# Substitutions in a minibinder against ribosomal protein bL12

The target was large ribosomal subunit protein bL12 from Tropheryma whipplei.

Target sequence: MKEDGMAKITTDELIESFKEMTLIELSEFVSKFEEVFKVTAAAPVAAAAAPVEPAAEAAPEKTTFDVILEAAGDKKIQVIKEVRTITGLGLGEAKALVDGVPSKVLEGANKDAADAAKAQLEAAGAQVSVK

Starting binder sequence: SKAEREAERQRILQEMNIALRKILKKAEEGEFLRKAYGELLAIIEANPGDDDAEQKRKDLYKDYREDKKSIEKARLKYMKKFVKLLKELQAAN

Here is the predicted structure of the unmutated complex.
């Protein structure tokens, strides 16, 4: 009565299969799924809501600041640690910011936050601008 | 109706595709994390005279371990979502 060739995939078995897939195998599976079922990962909204560049209303006092990492300096690992602390990014993403200088570490921060971030990064040996 | 069942099936398939893309994205993040960890560890090991080298190694591994756990947890979440959607697809037939 038991069917050796009749396998019923349980939830746990499917999840385990996903866990065991290499990146290449997973990418191929996703492509095959899209092909077989004729689905596309359509951009959720191609409403290219082209962001209206805010015409900078020249408020007499600037209230938001960007923190730009210009160079990592000699202590790259320490700068990466500070970027993680400031941004909450994962290790890989923080490394990418430090490798990709000049890069924005903060956008739209208040003056106190921007100054604190600049101080932290400079203490680690980085060159930083606040704009 | 037949048209309503087909529309529901297509909606479920699109959600399954989104979940698959998120699973793939998390797998890519995991590989990126592993590469970043290896490169940063190599930097520490290239400077063995640094008095802080052992502490840097420990801190780096702690960060790596925590990020790896977060990625794996998110990936598992999306895998479970995909399986749930698969069951919904079966029920929509």
């Amino acid at each position: 009565m038991k069917e050796d060739g009749m396998a019923k995939i349980t939830t746990d078995e499917l999840i385990e299969s996903f866990k065991e897939m290499t990146l290449i195998e997973l990418s191929e599976f996703v492509s095959k799924f899209e092909e077989v079922f004729k689905v596309t990962a359509a951009a959720p909204v191609a409403a290219a809501a082209a962001p209206v560049e805010p015409a900078a209303e020249a408020a007499p006092e600037k209230t938001t600041f960007d923190v730009i990492l210009e160079a990592a300096g000699d202590k790259k690992i320490q700068v990466i640690k500070e970027v993680r602390t400031i941004t909450g990014l994962g290790l890989g993403e923080a490394k990418a910011l430090v490798d990709g200088v000049p890069s924005k570490v903060l956008e739209g921060a208040n003056k106190d936050a921007a100054d604190a971030a600049k101080a932290q990064l400079e203490a680690a040996g980085a060159q930083v601008s606040v704009k | 109706s037949k048209a309503e069942r087909e529309a529901e099936r297509q909606r479920i398939l699109q959600e399954m595709n989104i979940a698959l893309r998120k699973i793939l994205k998390k797998a890519e993040e995991g590989e990126f994390l592993r590469k970043a960890y290896g490169e940063l560890l190599a930097i520490i090991e290239a400077n063995p005279g640094d008095d802080d080298a052992e502490q840097k190694r420990k801190d780096l591994y702690k960060d790596y371990r925590e990020d790896k756990k977060s990625i794996e947890k998110a990936r598992l979440k999306y895998m479970k979502k995909f399986v749930k959607l698969l069951k919904e697809l079966q029920a929509a037939n």

All structures and binding outcomes here were computed, and none were measured.

## Trial 1: R21F + A27I + L60M

Binder R21 lay against target V30 and A41 and formed a salt bridge with E34. Binder A27 grazed target L23 and L26, while binder L60 touched target L91. The predicted outcome was a large loss of affinity, so the starting design remained the parent sequence. The variant could not be placed reliably on the target. Losing the salt bridge may have contributed, but no substitution was tested alone.

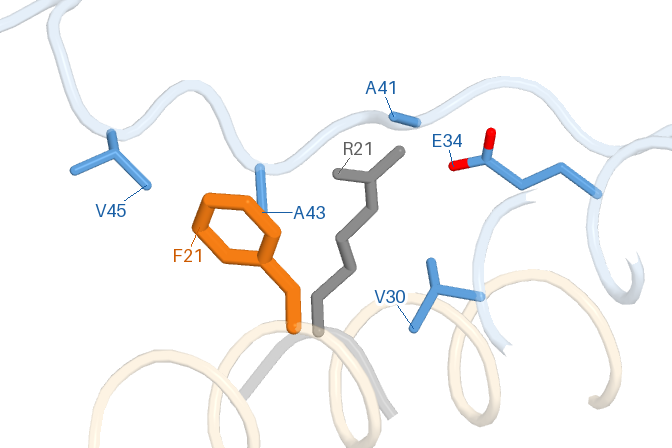
R21F near target V30, E34 and A41, with the old side chain gray, the new one orange and target residues blue. Only one of the repeated predictions is pictured each time, with dashes for its possible hydrogen bonds; only those that persist from model to model count as bonds in the text.

## Trial 2: N17L + L20A + M79F

Binder N17 hydrogen-bonded to target E34 and the A41 backbone. Binder L20 sat among target F18, F29, V30 and F33, and binder M79 met target I15, F18 and K19. The binder bearing these substitutions was predicted to perform like the parent sequence and was set aside. A20 made little contact, but L17 packed against target F33, E34 and F37, and F79 against target L14, I15 and F18. The new nonpolar packing may have offset the losses.

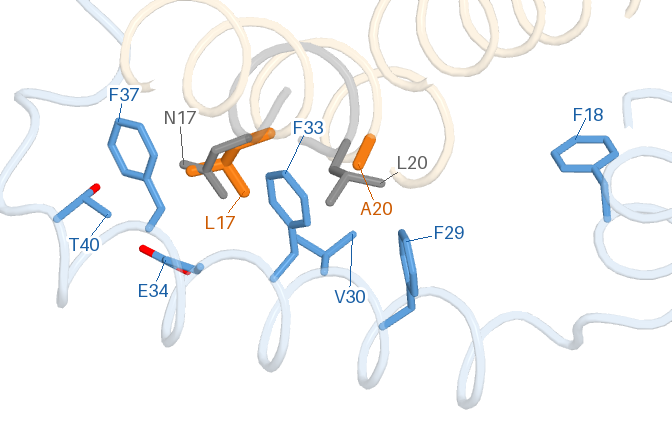
N17L and L20A near target F18, F29, V30, F33, E34 and F37.

## Trial 3: K56Q + D63A + Q90N

Binder D63 formed a salt bridge with target R84, while binder K56 and Q90 had no lasting contacts. Relative to the parent sequence, the substitutions strengthened the predicted association and were carried forward. Q56 reached target I77, and A63 stayed against target R84, which now paired with binder E66. Packing was thus added without leaving the arginine unpaired, a plausible benefit that could not be assigned to one substitution.

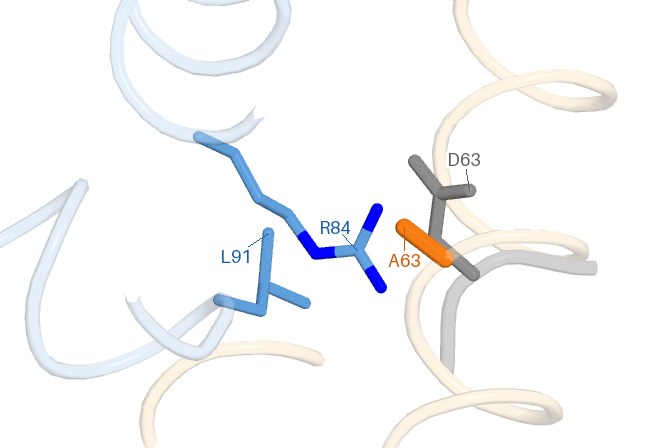
D63A beside target R84 and L91.

## Trial 4: L20A

Binder L20 nestled among target F18, F29 and F33. The predicted outcome was a probable loss of affinity, and leucine was retained. Alanine only brushed target F29 and V30, suggesting that a methyl group was too small to fill this aromatic patch.

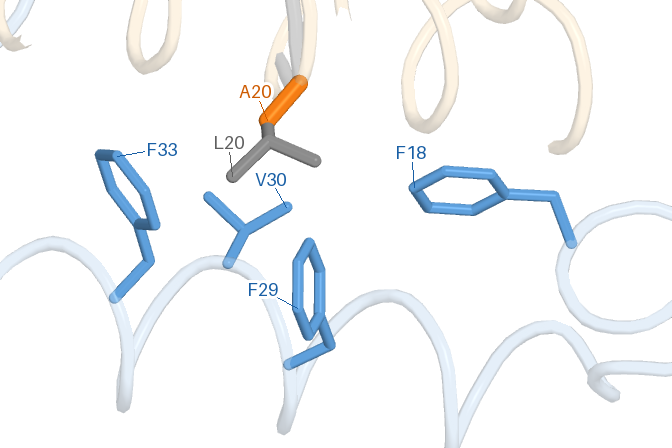
L20A among target F18, F29, V30 and F33.

## Trial 5: A36D + D67Y + M79L

Binder A36 lightly touched target G92 and K95. Binder D67 paired with target R84, lay against G90 and hydrogen-bonded to the L91 backbone, while binder M79 covered target I15, F18 and K19. The binder bearing these substitutions fell far short of the parent sequence in predicted binding and was discarded. No dependable bound arrangement emerged. Tyrosine could not reproduce the aspartate's charge pairing, a possible cause, although either other substitution might have contributed.

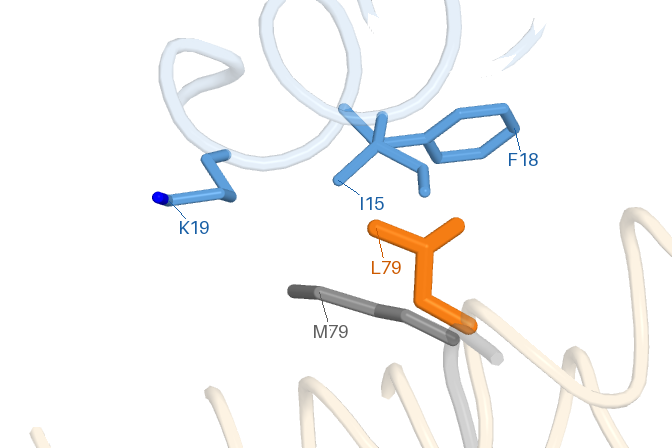
M79L near target I15, F18 and K19.

## Trial 6: Y37F + I44V + K73R

Binder Y37 grazed target L91, binder I44 touched target I77, and binder K73 had no regular partner. Relative to the parent sequence, this set strengthened the modelled association and was adopted. Binder F37 packed against target L91, V44 kept its contact, and R73 remained unengaged. Binder L60 also reached target I77. Removing the tyrosine hydroxyl may have suited the nonpolar leucine, though that effect was not isolated.

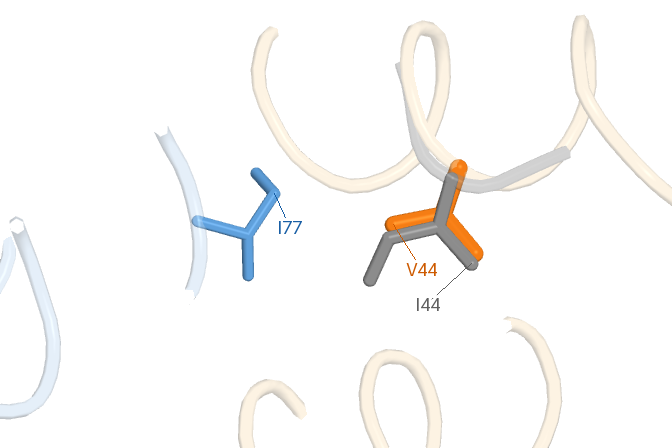
I44V beside target I77.

## Trial 7: R21N + L33V + L60Y

Binder R21 paired with target E34. Binder L33 and L60 both touched target L91, and L60 also met target I77. The predicted outcome was a large loss of affinity, and the set was rejected. The binder shifted, bringing its V33 and F37 against target I77. N21 hydrogen-bonded to target E34, while Y60 met target K76, I80 and K95 and hydrogen-bonded to D99. The bulky tyrosine may have forced the shift, although this set, like that of trial 1, also removed R21.

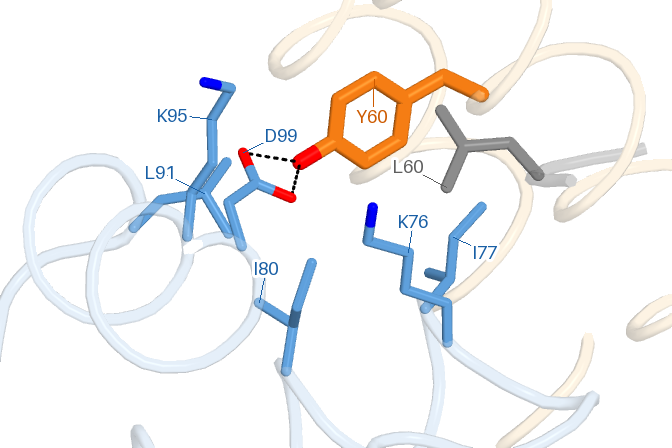
L60Y with target K76, I77, I80, L91, K95 and D99.

## Trial 8: E28K + S70A + R75A

Binder E28 rested on target L23, binder R75 hydrogen-bonded to the target F18 backbone, and binder S70 had no persistent contact. The binder bearing these substitutions matched the parent sequence in predicted binding and was not kept. K28 still touched target L23, while A70 and A75 were unengaged. Binder D52 gained a salt bridge with target K75. The lost hydrogen bond was apparently dispensable or compensated.

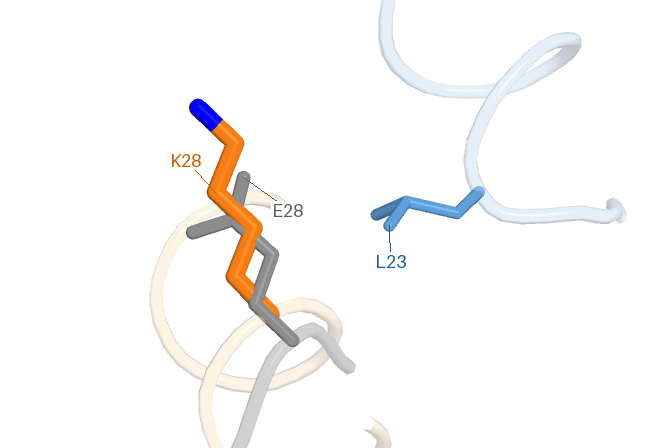
E28K beside target L23.

## Trial 9: L33S

Binder L33 lay against target L91. Relative to the parent sequence, L33S slightly strengthened the predicted association and was carried forward. Serine only skimmed target L91 and G92, but binder A36 now packed against target L91 and K95. The smaller side chain may have let the helix settle closer here, at the cost of contacts from binder L40 and V44 to target I77.

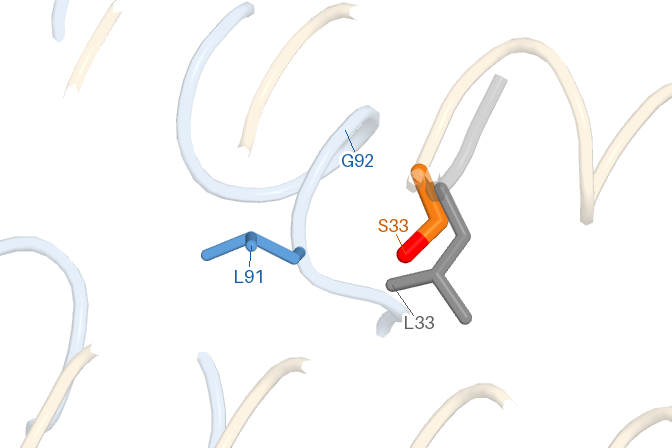
L33S near target L91 and G92.

## Trial 10: M16Y + E29Y + M79Q

Binder M16 touched target F33, binder E29 lay near the like-charged target E93, and binder M79 spanned target I15, F18 and K19. The predicted outcome was a loss of affinity, so the parent sequence stood. Y16 still met target F33, Y29 grazed target E93, and Q79 retained only target F18. A polar amide on this largely hydrophobic surface may have outweighed any relief of repulsion, though the effects were not separated.

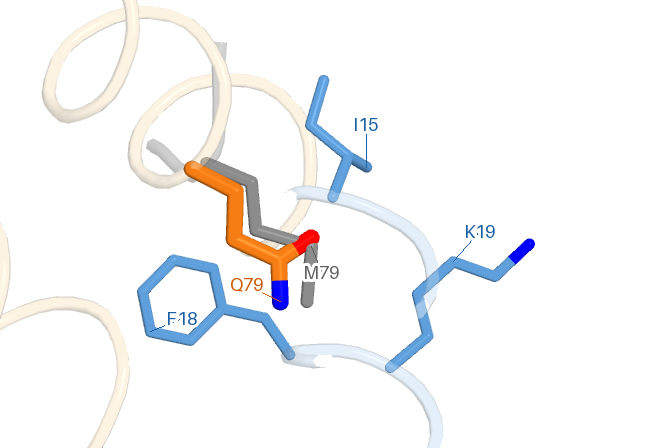
M79Q near target I15, F18 and K19.

## Trial 11: L20A + S33L + V83A

Binder L20 contacted target F18, F29 and F33, binder S33 skimmed target L91 and G92, and binder V83 met target T11 and L14. The binder bearing these substitutions was predicted to perform like the parent sequence and was not adopted. A20 again made little contact, L33 regained target L91, and A83 kept only target T11. New contacts elsewhere, including binder I23 with target F18, may have compensated, but did not clearly explain why L20A was tolerated here.

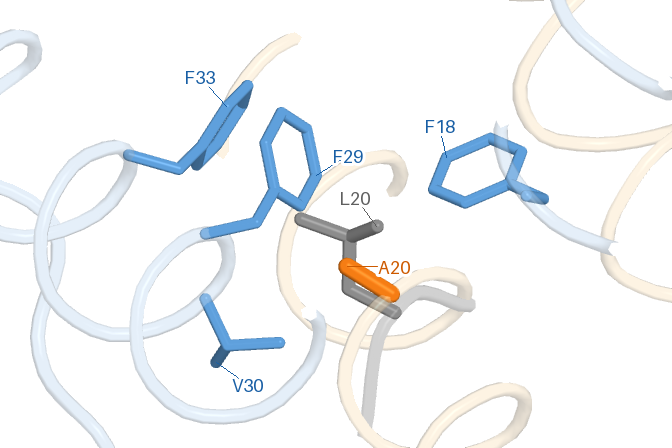
L20A with target F18, F29, V30 and F33.

## Trial 12: F32I

Binder F32 lay over target G92 and E93. Relative to the parent sequence, F32I did not appreciably alter the computed association and was not retained. Isoleucine still covered target G92, suggesting that this contact did not require an aromatic ring.

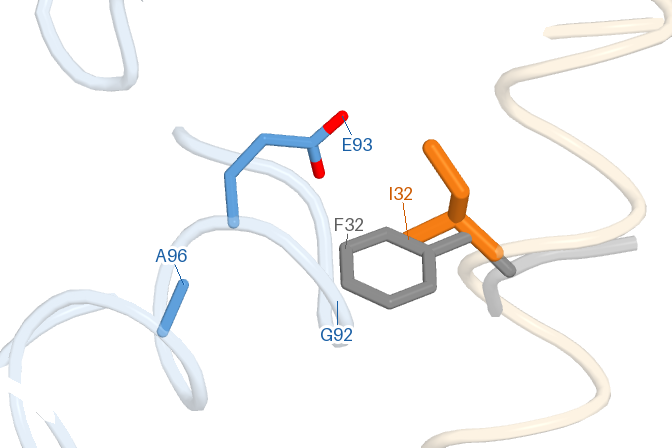
F32I near target G92, E93 and A96.

## Trial 13: D52W

Binder D52 made only glancing contact with target K75. The predicted outcome was essentially no change in affinity, and aspartate stayed. Tryptophan packed against that lysine, but binder R21 lost its salt bridge, and binder F37 and L40 left target L91. The gains and losses may have cancelled.

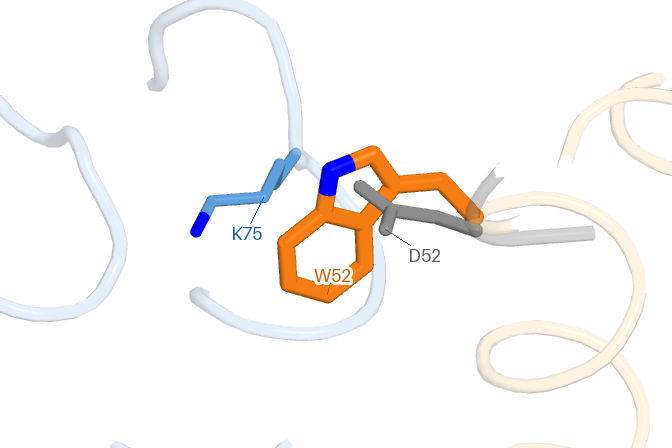
D52W beside target K75.

## Trial 14: K22N

Binder K22 had no lasting contact with the target. The binder bearing K22N was predicted to bind about as well as the parent sequence, which was kept. Asparagine was likewise unengaged, consistent with a position outside the interface.

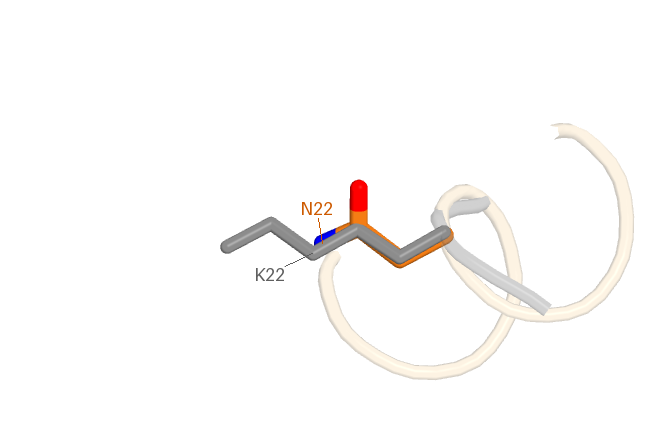
K22N, with no target residue near enough to be drawn.

## Trial 15: L24K + F32L + R75L

Binder L24 touched target L26, S27 and V30, binder F32 covered target G92 and E93, and binder R75 bonded to the target F18 backbone. Relative to the parent sequence, the set left the predicted association about the same and was dropped. K24 lost target V30 but kept L26 and hydrogen-bonded to S27. Binder L32 preserved the ring's contacts, while L75 made none. Lysine's long hydrocarbon stem probably replaced part of leucine's packing.

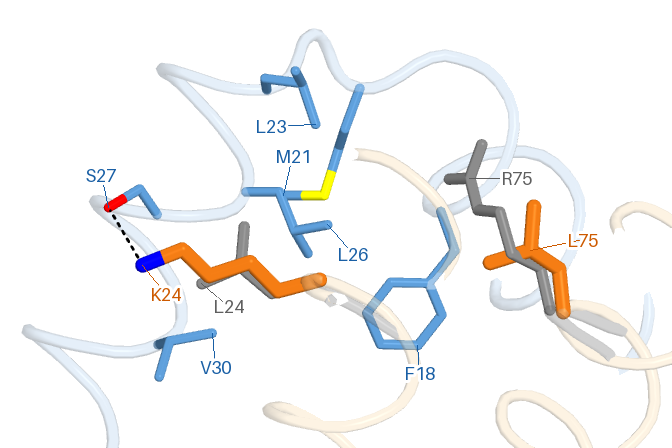
L24K and R75L near target F18, L26, S27 and V30.

## Trial 16: N17G + G30E + A63D

Binder N17 met target F33, E34 and V39, hydrogen-bonding to E34. Binder G30 had no stable contact, and binder A63 touched target R84. The predicted outcome was a loss of affinity, and the set was rejected. G17 only brushed target F33, E30 found no partner, and D63 restored its salt bridge with target R84. Glycine may have been costly because it removed contacts and tends to destabilize helices, but its effect was not isolated.

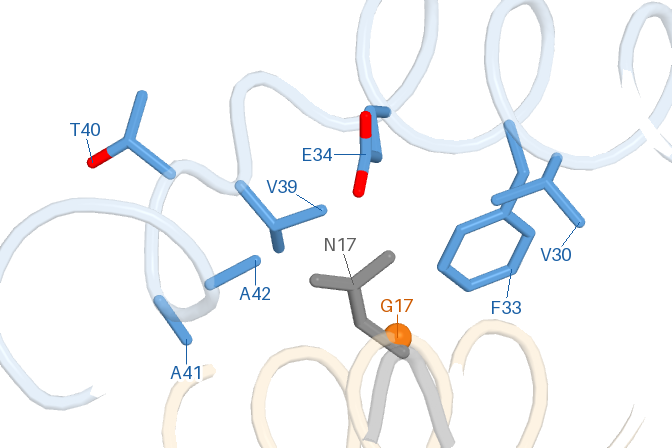
N17G near target F33, E34, V39 and A41.

## K56Q + D63A + Q90N + Y37F + I44V + K73R + L33S

The best design combined the substitutions of trials 3, 6 and 9. It far surpassed the starting design in predicted binding, and its interface was modelled with confidence.

Final binder sequence: SKAEREAERQRILQEMNIALRKILKKAEEGEFSRKAFGELLAIVEANPGDDDAEQQRKDLYKAYREDKKSIERARLKYMKKFVKLLKELNAAN

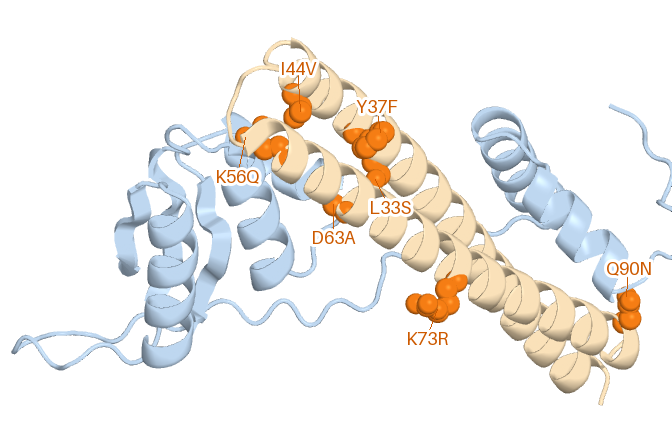
The final complex, with the target pale blue, the binder pale orange and side chains differing from the start as orange spheres.

The predictions favored nonpolar side chains over two target surfaces. Binder M16, L20, M79 and F82 covered the patch around target F18, F29 and F33. Binder A36, F37, L40 and L60, joined by Q56, covered the patch around target I77, I80 and L91, with a slight preference for small serine at binder position 33. Polar contacts completed the interface: binder N17 and R21 engaged target E34, while acidic binder E39 paired with target K95, D59 with target K81, and E66 and D67 with target R84.

Binder positions 22, 24, 28, 32, 52 and 75 tolerated the replacements tried. The predictions argued tentatively against shrinking L20 alone. They also disfavored combinations that replaced R21 and L60, removed the D67 charge, or put glutamine at 79 or glycine at 17, although the individual costs of those substitutions remained unresolved.